The target is an SH3 domain-containing protein from Streptomyces. Its binding site is formed by loops that mix aromatic and aliphatic side chains with charged ones.

Target sequence: MNSVRRKILGVATVFATAATLMGTAGPANAATYLCQVSGSTIPCTTVTGIDPGSWLQVRTGPGYGYGPIYEPYSRLHNGNQVGLTCWKLGDGAYDNPNYRYWMWVEVGNSYGGFVNDWYLNTGNPDVWKQQIRQCPA

The starting design is a helical minibinder of 94 residues: ELKVFKENPEVLAAYKKFKKDVNDDFKEYEAAGKSKGALKKFLLSVKKDFGGLRKVVFANKLPKKDRKKIEKEAKKLLKALGLKKEDIEDIFAF

Predicted structure:
């Protein structure tokens, strides 16, 4: 009655609660790390992929039809650090219309709003979605 | 006449719609006395209309150089309407 087929035994999930998600910045290498924002420790990253002479606009919603937060103080540039709170689907990115993930970012201890995640060093959505929840409706 | 429009009729049609919608909205802005509130409403309408144009541009898989040429034409239109440089640049922000 017993099958001679190999059983694939699952190894018990090991909690890697002490592991930090430290990495170098780059298109192929995500650089999400813990940082302090308004007294809380949250995932953080940096802005990337913005054309020279332009900016990443922090917006009131997940799309290019949504207005700015705090003009002109809500303009982000490559290398600027942001905290990551939650994600929402919206418009496709300016440079990749198929990438529809928008992040609510926290900027310094001052303000928050949406940017398209294409311009953040967050890496693969299958990975960062395990740390960052979807925004409430 | 830009070569990208001659080669891509759907993109040309989307640009003509964008141009018409911007001009119509500008007439409403003028009729409202060019108040600060009317200007903000007009700029929001242009941002939405440009978003629509961009979706057609990307659906036609245009390379970045051609997308930038279309963006330059849109900026020329807005400049001809008398918009400030800062307001035009905000419409095209990432």

All structures and outcomes below are computed predictions, plausible but not verified by measurement. Mutations always refer to the binder. Each variant is built on and compared with the baseline, the best design so far.

The first variant is K47I+F58K, in helix 3, where K47 grazes target Y64 and P68 and F58 rests on target P97. Computed against the baseline, it is negative for binding. No reliable pose emerges. Lysine may be a poor substitute for a ring lying against proline, although either mutation could be responsible.

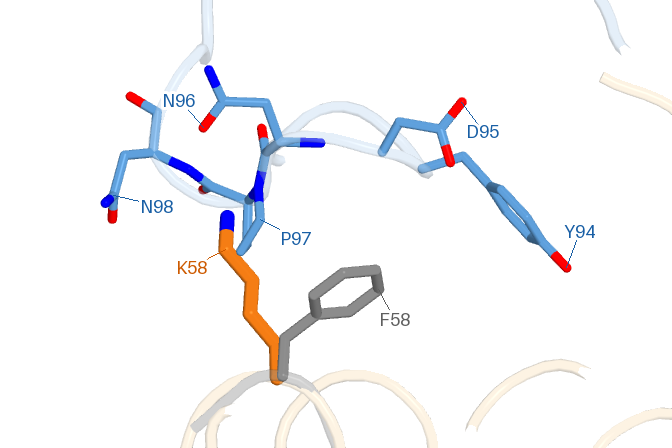
F58K overlaid on the baseline pose near target D95 and P97, with the old side chain gray, the new one orange and target residues blue. Only one of the repeated predictions is pictured each time, with dashes for its possible hydrogen bonds; the discussion ignores those that don't recur across predictions.

In F92Y+F94D, the original F92 brushes target S54 and Y94, while the terminal F94 sits among target I50, D51, S54, L56, Y94 and Y119. The predicted outcome is a large loss of binding. The binder's placement becomes uncertain, but aspartate plausibly sacrifices packing while bringing negative charge toward target D51.

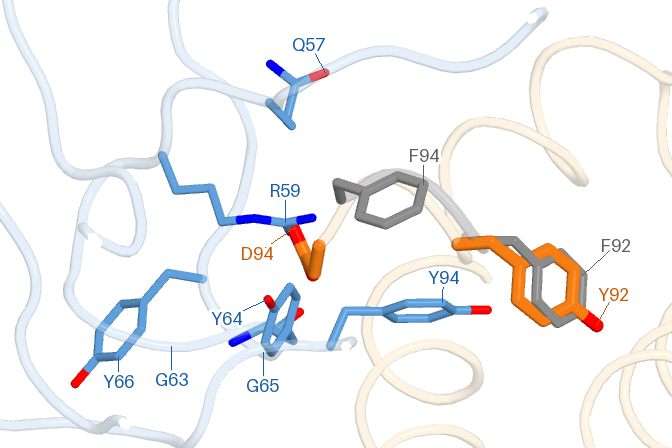
F92Y+F94D overlaid on the baseline pose, with target Q57, R59, Y64 and Y94.

D90E+A93G alters an aspartate close to target E71 and an alanine that touches target W55 and hydrogen-bonds through its backbone to target R59. This variant is expected to bind far more loosely than the baseline. Its contacts cannot be assigned. Glutamate presumably preserves the charge repulsion, while glycine removes a methyl group and makes the tail more flexible.

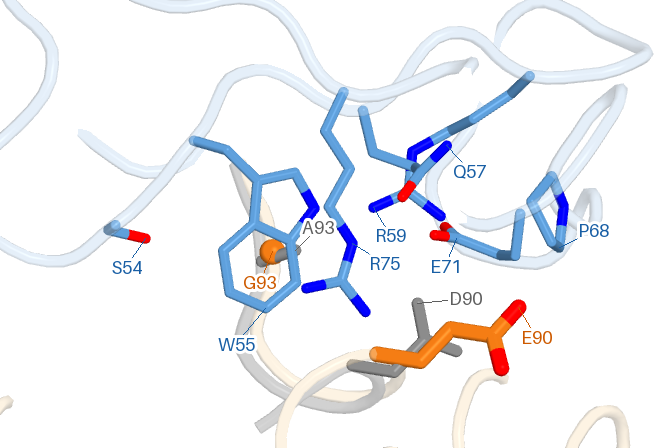
D90E+A93G beside target W55, R59 and E71.

L44A+F58Q changes a leucine that skims target G65 and the phenylalanine on target P97. The model suggests that the pair leaves affinity lower than before. It offers no dependable pose, though both mutations remove nonpolar surface that may help seat helix 3.

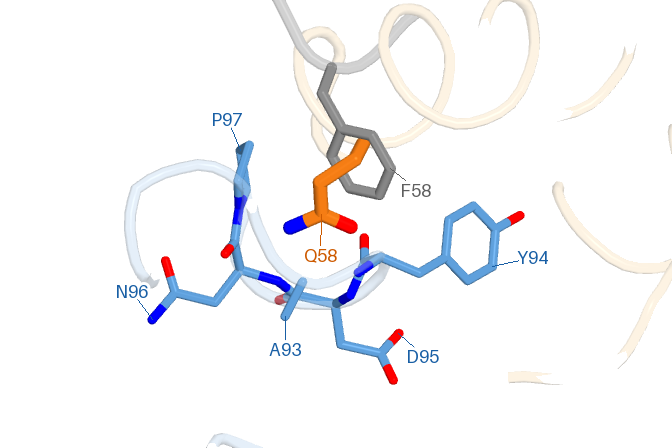
F58Q with target Y94, D95 and P97.

F92L+F94W replaces the ring lightly touching target S54 and Y94 and the terminal ring lodged against target I50, L56 and Y119. For this variant, the predicted affinity declines. The binding geometry is unresolved. Tryptophan may be too bulky for the terminal pocket, or leucine may serve less well than a ring at position 92.

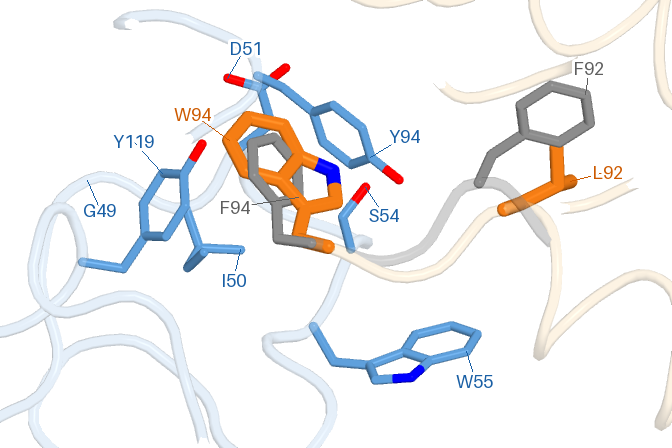
F92L+F94W with target I50, W55, Y94 and Y119.

F92R+A93G again changes the phenylalanine at the edge of target Y94, now with the alanine against target W55. Relative to the baseline, the computed effect is strongly negative for binding. There is no trustworthy pose to inspect. Both variants containing A93G fare badly, which casts suspicion on glycine without isolating its effect.

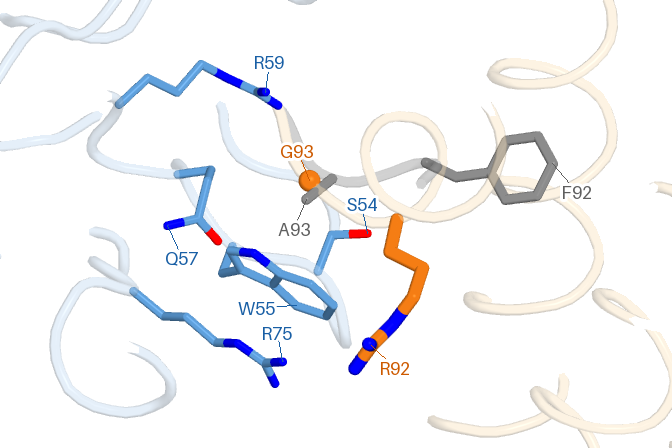
F92R+A93G near target S54, W55 and R59.

K40A+D90F combines a helix 3 lysine that makes no steady target contact with the helix 5 aspartate near target E71. The predicted outcome is a gain in binding, and this variant becomes the baseline.

A40 also lacks a steady contact, but F90 lies against target W55, Q57 and P68. Elsewhere, binder L44 and K47 settle onto target G65 and Y64, and binder E86 forms a salt bridge with target R75. The salt bridge from binder R67 to target D95 is lost, as is the backbone hydrogen bond from binder A93 to target R59. Exchanging charge repulsion for aromatic packing is the likely benefit, although K40A may contribute.

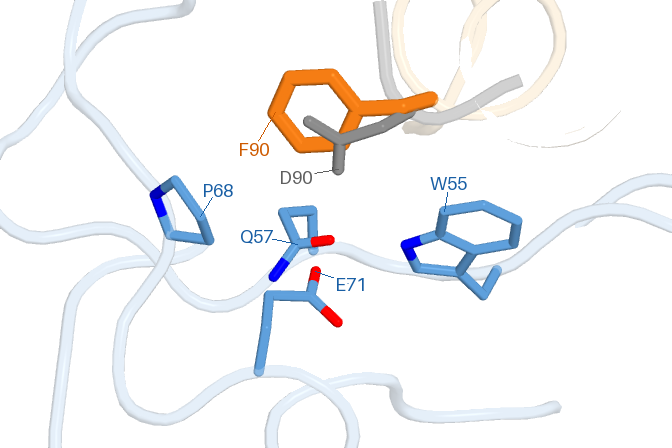
D90F with target W55, Q57, P68 and E71.

F90M+F92V replaces that new ring on target W55, together with F92, which now leans on target Y94. Binding is predicted to be much looser than in the baseline. The model cannot place the binder with confidence. Flexible methionine and short valine may both lack the broad faces that suit these aromatic partners.

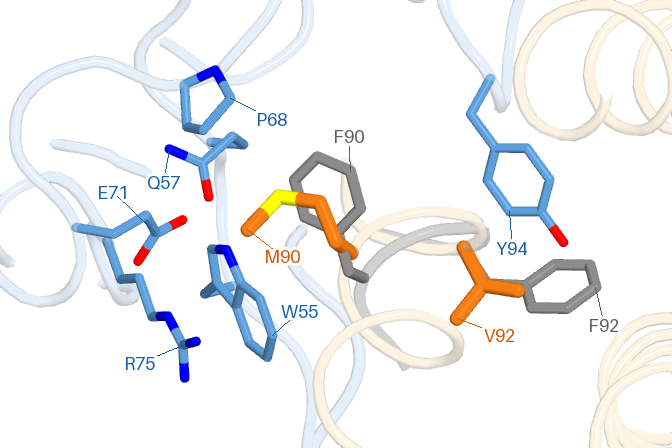
F90M+F92V with target W55, Q57, P68 and Y94.

In K47Y+F58L, the original lysine lies on target Y64, near the like charge of target R59, and the phenylalanine covers target D95 and P97. The model puts affinity far lower than before. Both replacements keep their packing partners, but binder L44 leaves target G65 and binder R54 loses its hydrogen bond to the backbone of target Y94. The altered side chains may shift helix 3.

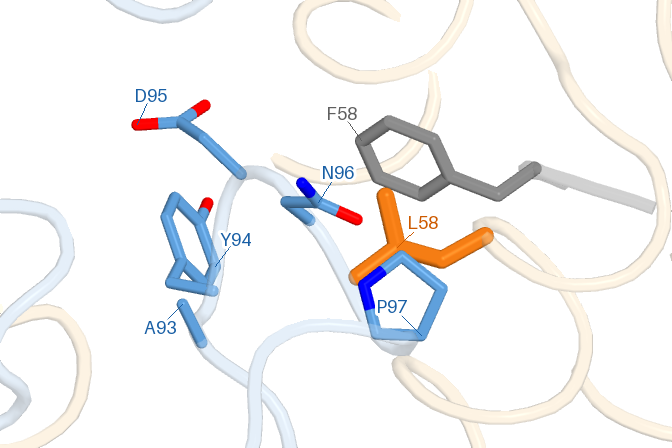
F58L beside target Y94, D95 and P97.

K47A+F94R changes the same lysine on target Y64 and the terminal phenylalanine, whose pocket includes target D51 and D95. For this variant, the predicted affinity improves greatly, and both mutations are carried into the baseline.

A47 still touches target Y64, without placing a positive charge near target R59. Binder R94 retains packing against target I50, L56, Y94 and Y119, keeps its backbone hydrogen bonds to target W55 and Y64, and adds salt bridges to target D51 and D95. Arginine seems suited to this mixed pocket because its hydrocarbon stem can pack while its charged tip meets the acids. The two mutations' shares of the gain are not separated here.

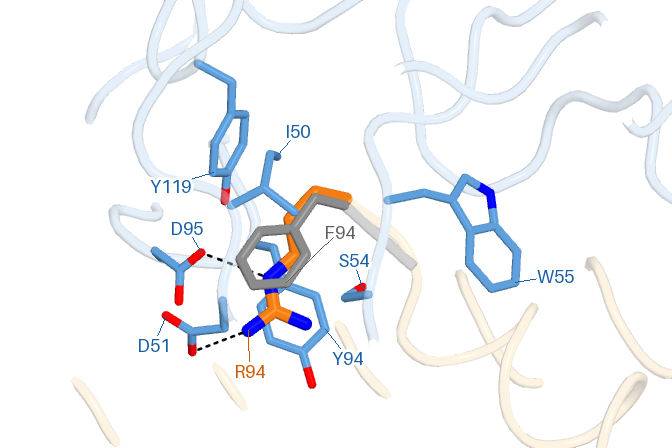
F94R among target I50, D51, Y94, D95 and Y119.

L44I+F58S acts on a leucine that now spans target G65, Y66, G67 and I69, and on the ring over target D95 and P97. Computed against the baseline, the pair is negative for binding. I44 no longer reaches target I69, and S58 keeps only target P97, suggesting that thinner packing along helix 3 is the cost.

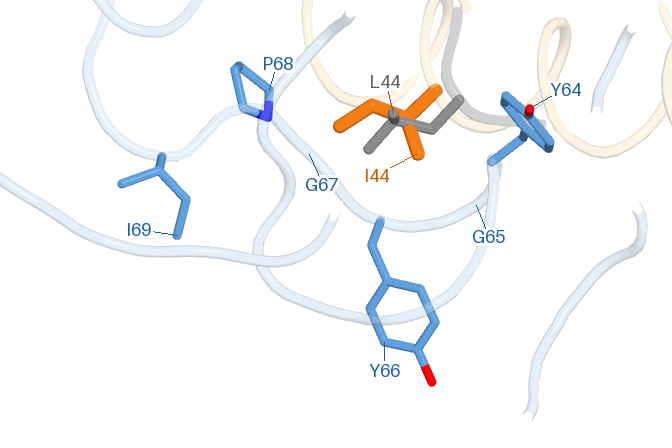
L44I along target G65, Y66, G67 and I69.

L44R+R94P replaces the same loop-contacting leucine and the arginine paired with target D51 and D95. The modelled outcome is a large loss of binding. R44 hydrogen-bonds to target Y66 but gives up target G67 and I69. P94 makes no salt bridges, packs less widely, and bonds to the backbone of target Q57 instead of W55. Proline has neither a charged side chain nor an amide hydrogen, so it probably cannot anchor the tail as arginine does.

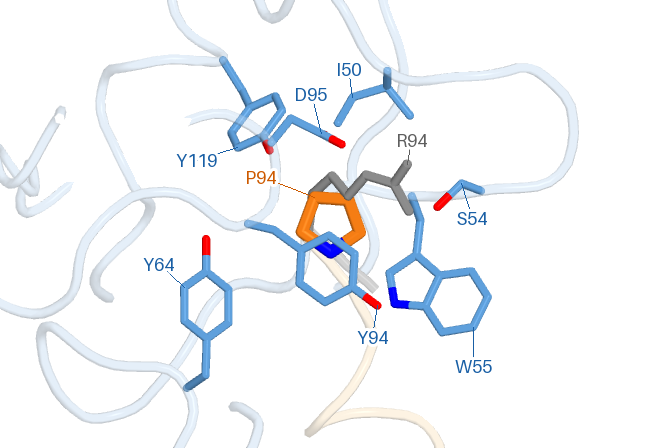
R94P with target I50, W55, D95 and Y119.

F50K+K68R changes a helix 3 phenylalanine resting on target Y94 and a helix 4 lysine in glancing contact with target D51. The variant is expected to bind far more loosely than the baseline. No clear pose is available. Because K68R conserves charge, replacing a nonpolar ring with lysine at position 50 is the likelier cause.

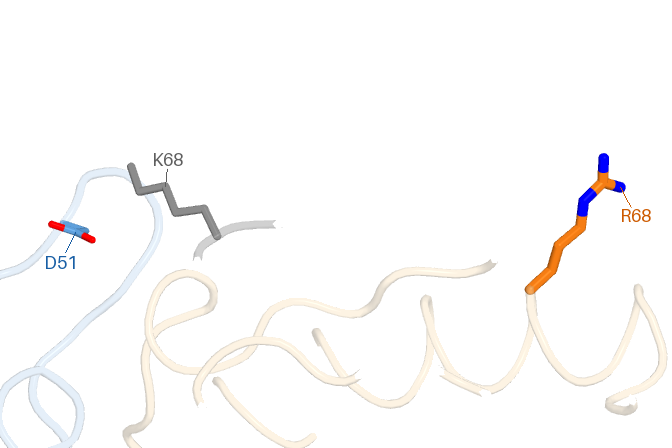
K68R overlaid on the baseline pose beside target D51.

F92W+R94K exchanges the ring on target Y94 and the arginine bridging target D51 and D95 for chemical relatives. The model suggests that this leaves affinity much lower than before. Yet W92 keeps its packing and adds a hydrogen bond to target Y94, while K94 retains the salt bridges and backbone bonds. The contacts do not explain the loss.

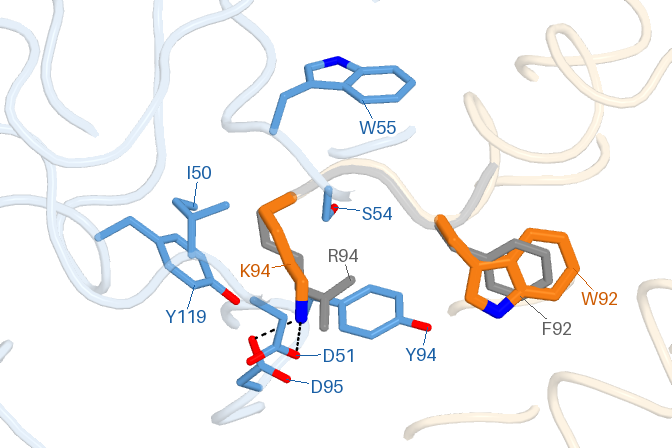
F92W+R94K with target D51, W55, Y94 and D95.

D24I+R94F changes a helix 2 aspartate with no lasting target contact and the arginine held by target D51 and D95. For this variant, the computed affinity declines. I24 likewise makes no steady contact, and F94 fills the pocket and keeps the backbone bonds but lacks the salt bridges. This supports a contribution from arginine's charge, although D24I could act indirectly through the fold.

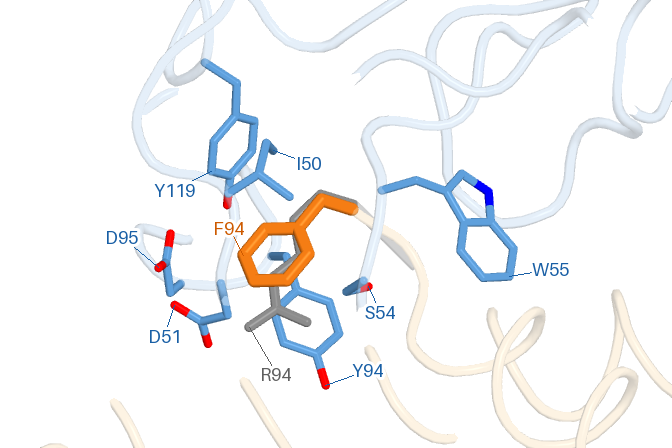
R94F among target I50, D51, D95 and Y119.

A47Y+K64L replaces the alanine on target Y64 and a helix 4 lysine that forms a salt bridge with target D51. Against the baseline, the computed effect is strongly negative for binding. Y47 contacts target R59 and Y64, L64 only grazes target D51, and binder L44 loses target Y66. The missing salt bridge may matter, as may crowding, since both variants with Y47 disturb the packing of binder L44.

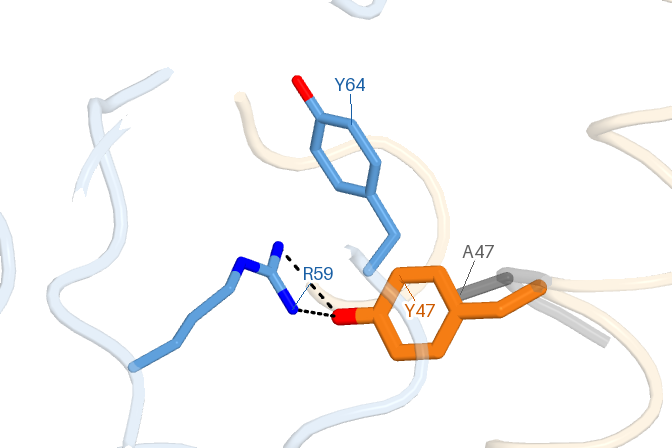
A47Y beside target R59 and Y64.

The best design of the series is K40A+K47A+D90F+F94R, which is predicted to bind far better than the start and has a confidently modelled interface.

Final sequence: ELKVFKENPEVLAAYKKFKKDVNDDFKEYEAAGKSKGALAKFLLSVAKDFGGLRKVVFANKLPKKDRKKIEKEAKKLLKALGLKKEDIEFIFAR

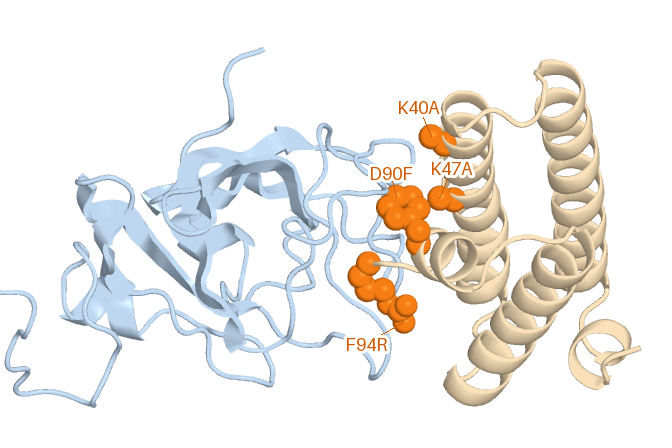
The whole final complex, with the target pale blue, the binder pale orange and side chains that differ from the start as orange spheres.

The predictions favor a binder anchored by its C-terminal segment. Arginine is preferred at position 94, where it combines nonpolar packing with salt bridges to target D51 and D95. Binder F90 and A93 cover target W55, while binder F92 and F50 lie against target Y94, which also hydrogen-bonds with binder R54 and E71. Along helix 3, the favored side chains are leucine at 44 for the target's G65 to I69 loop, a small neutral alanine at 47 for target Y64, and phenylalanine at 58 for target P97. Salt bridges from binder K64 to target D51 and from binder E86 to target R75 complete the interface.

Because the mutations come in pairs, the cautions for single positions are inferences. The predictions argue against acidic side chains at 90 or 94, glycine at 93, bulk at 47, removal of the charge at 64, and replacement of the phenylalanines at 50, 58, 90 or 92, even with other hydrophobic residues where those are tried.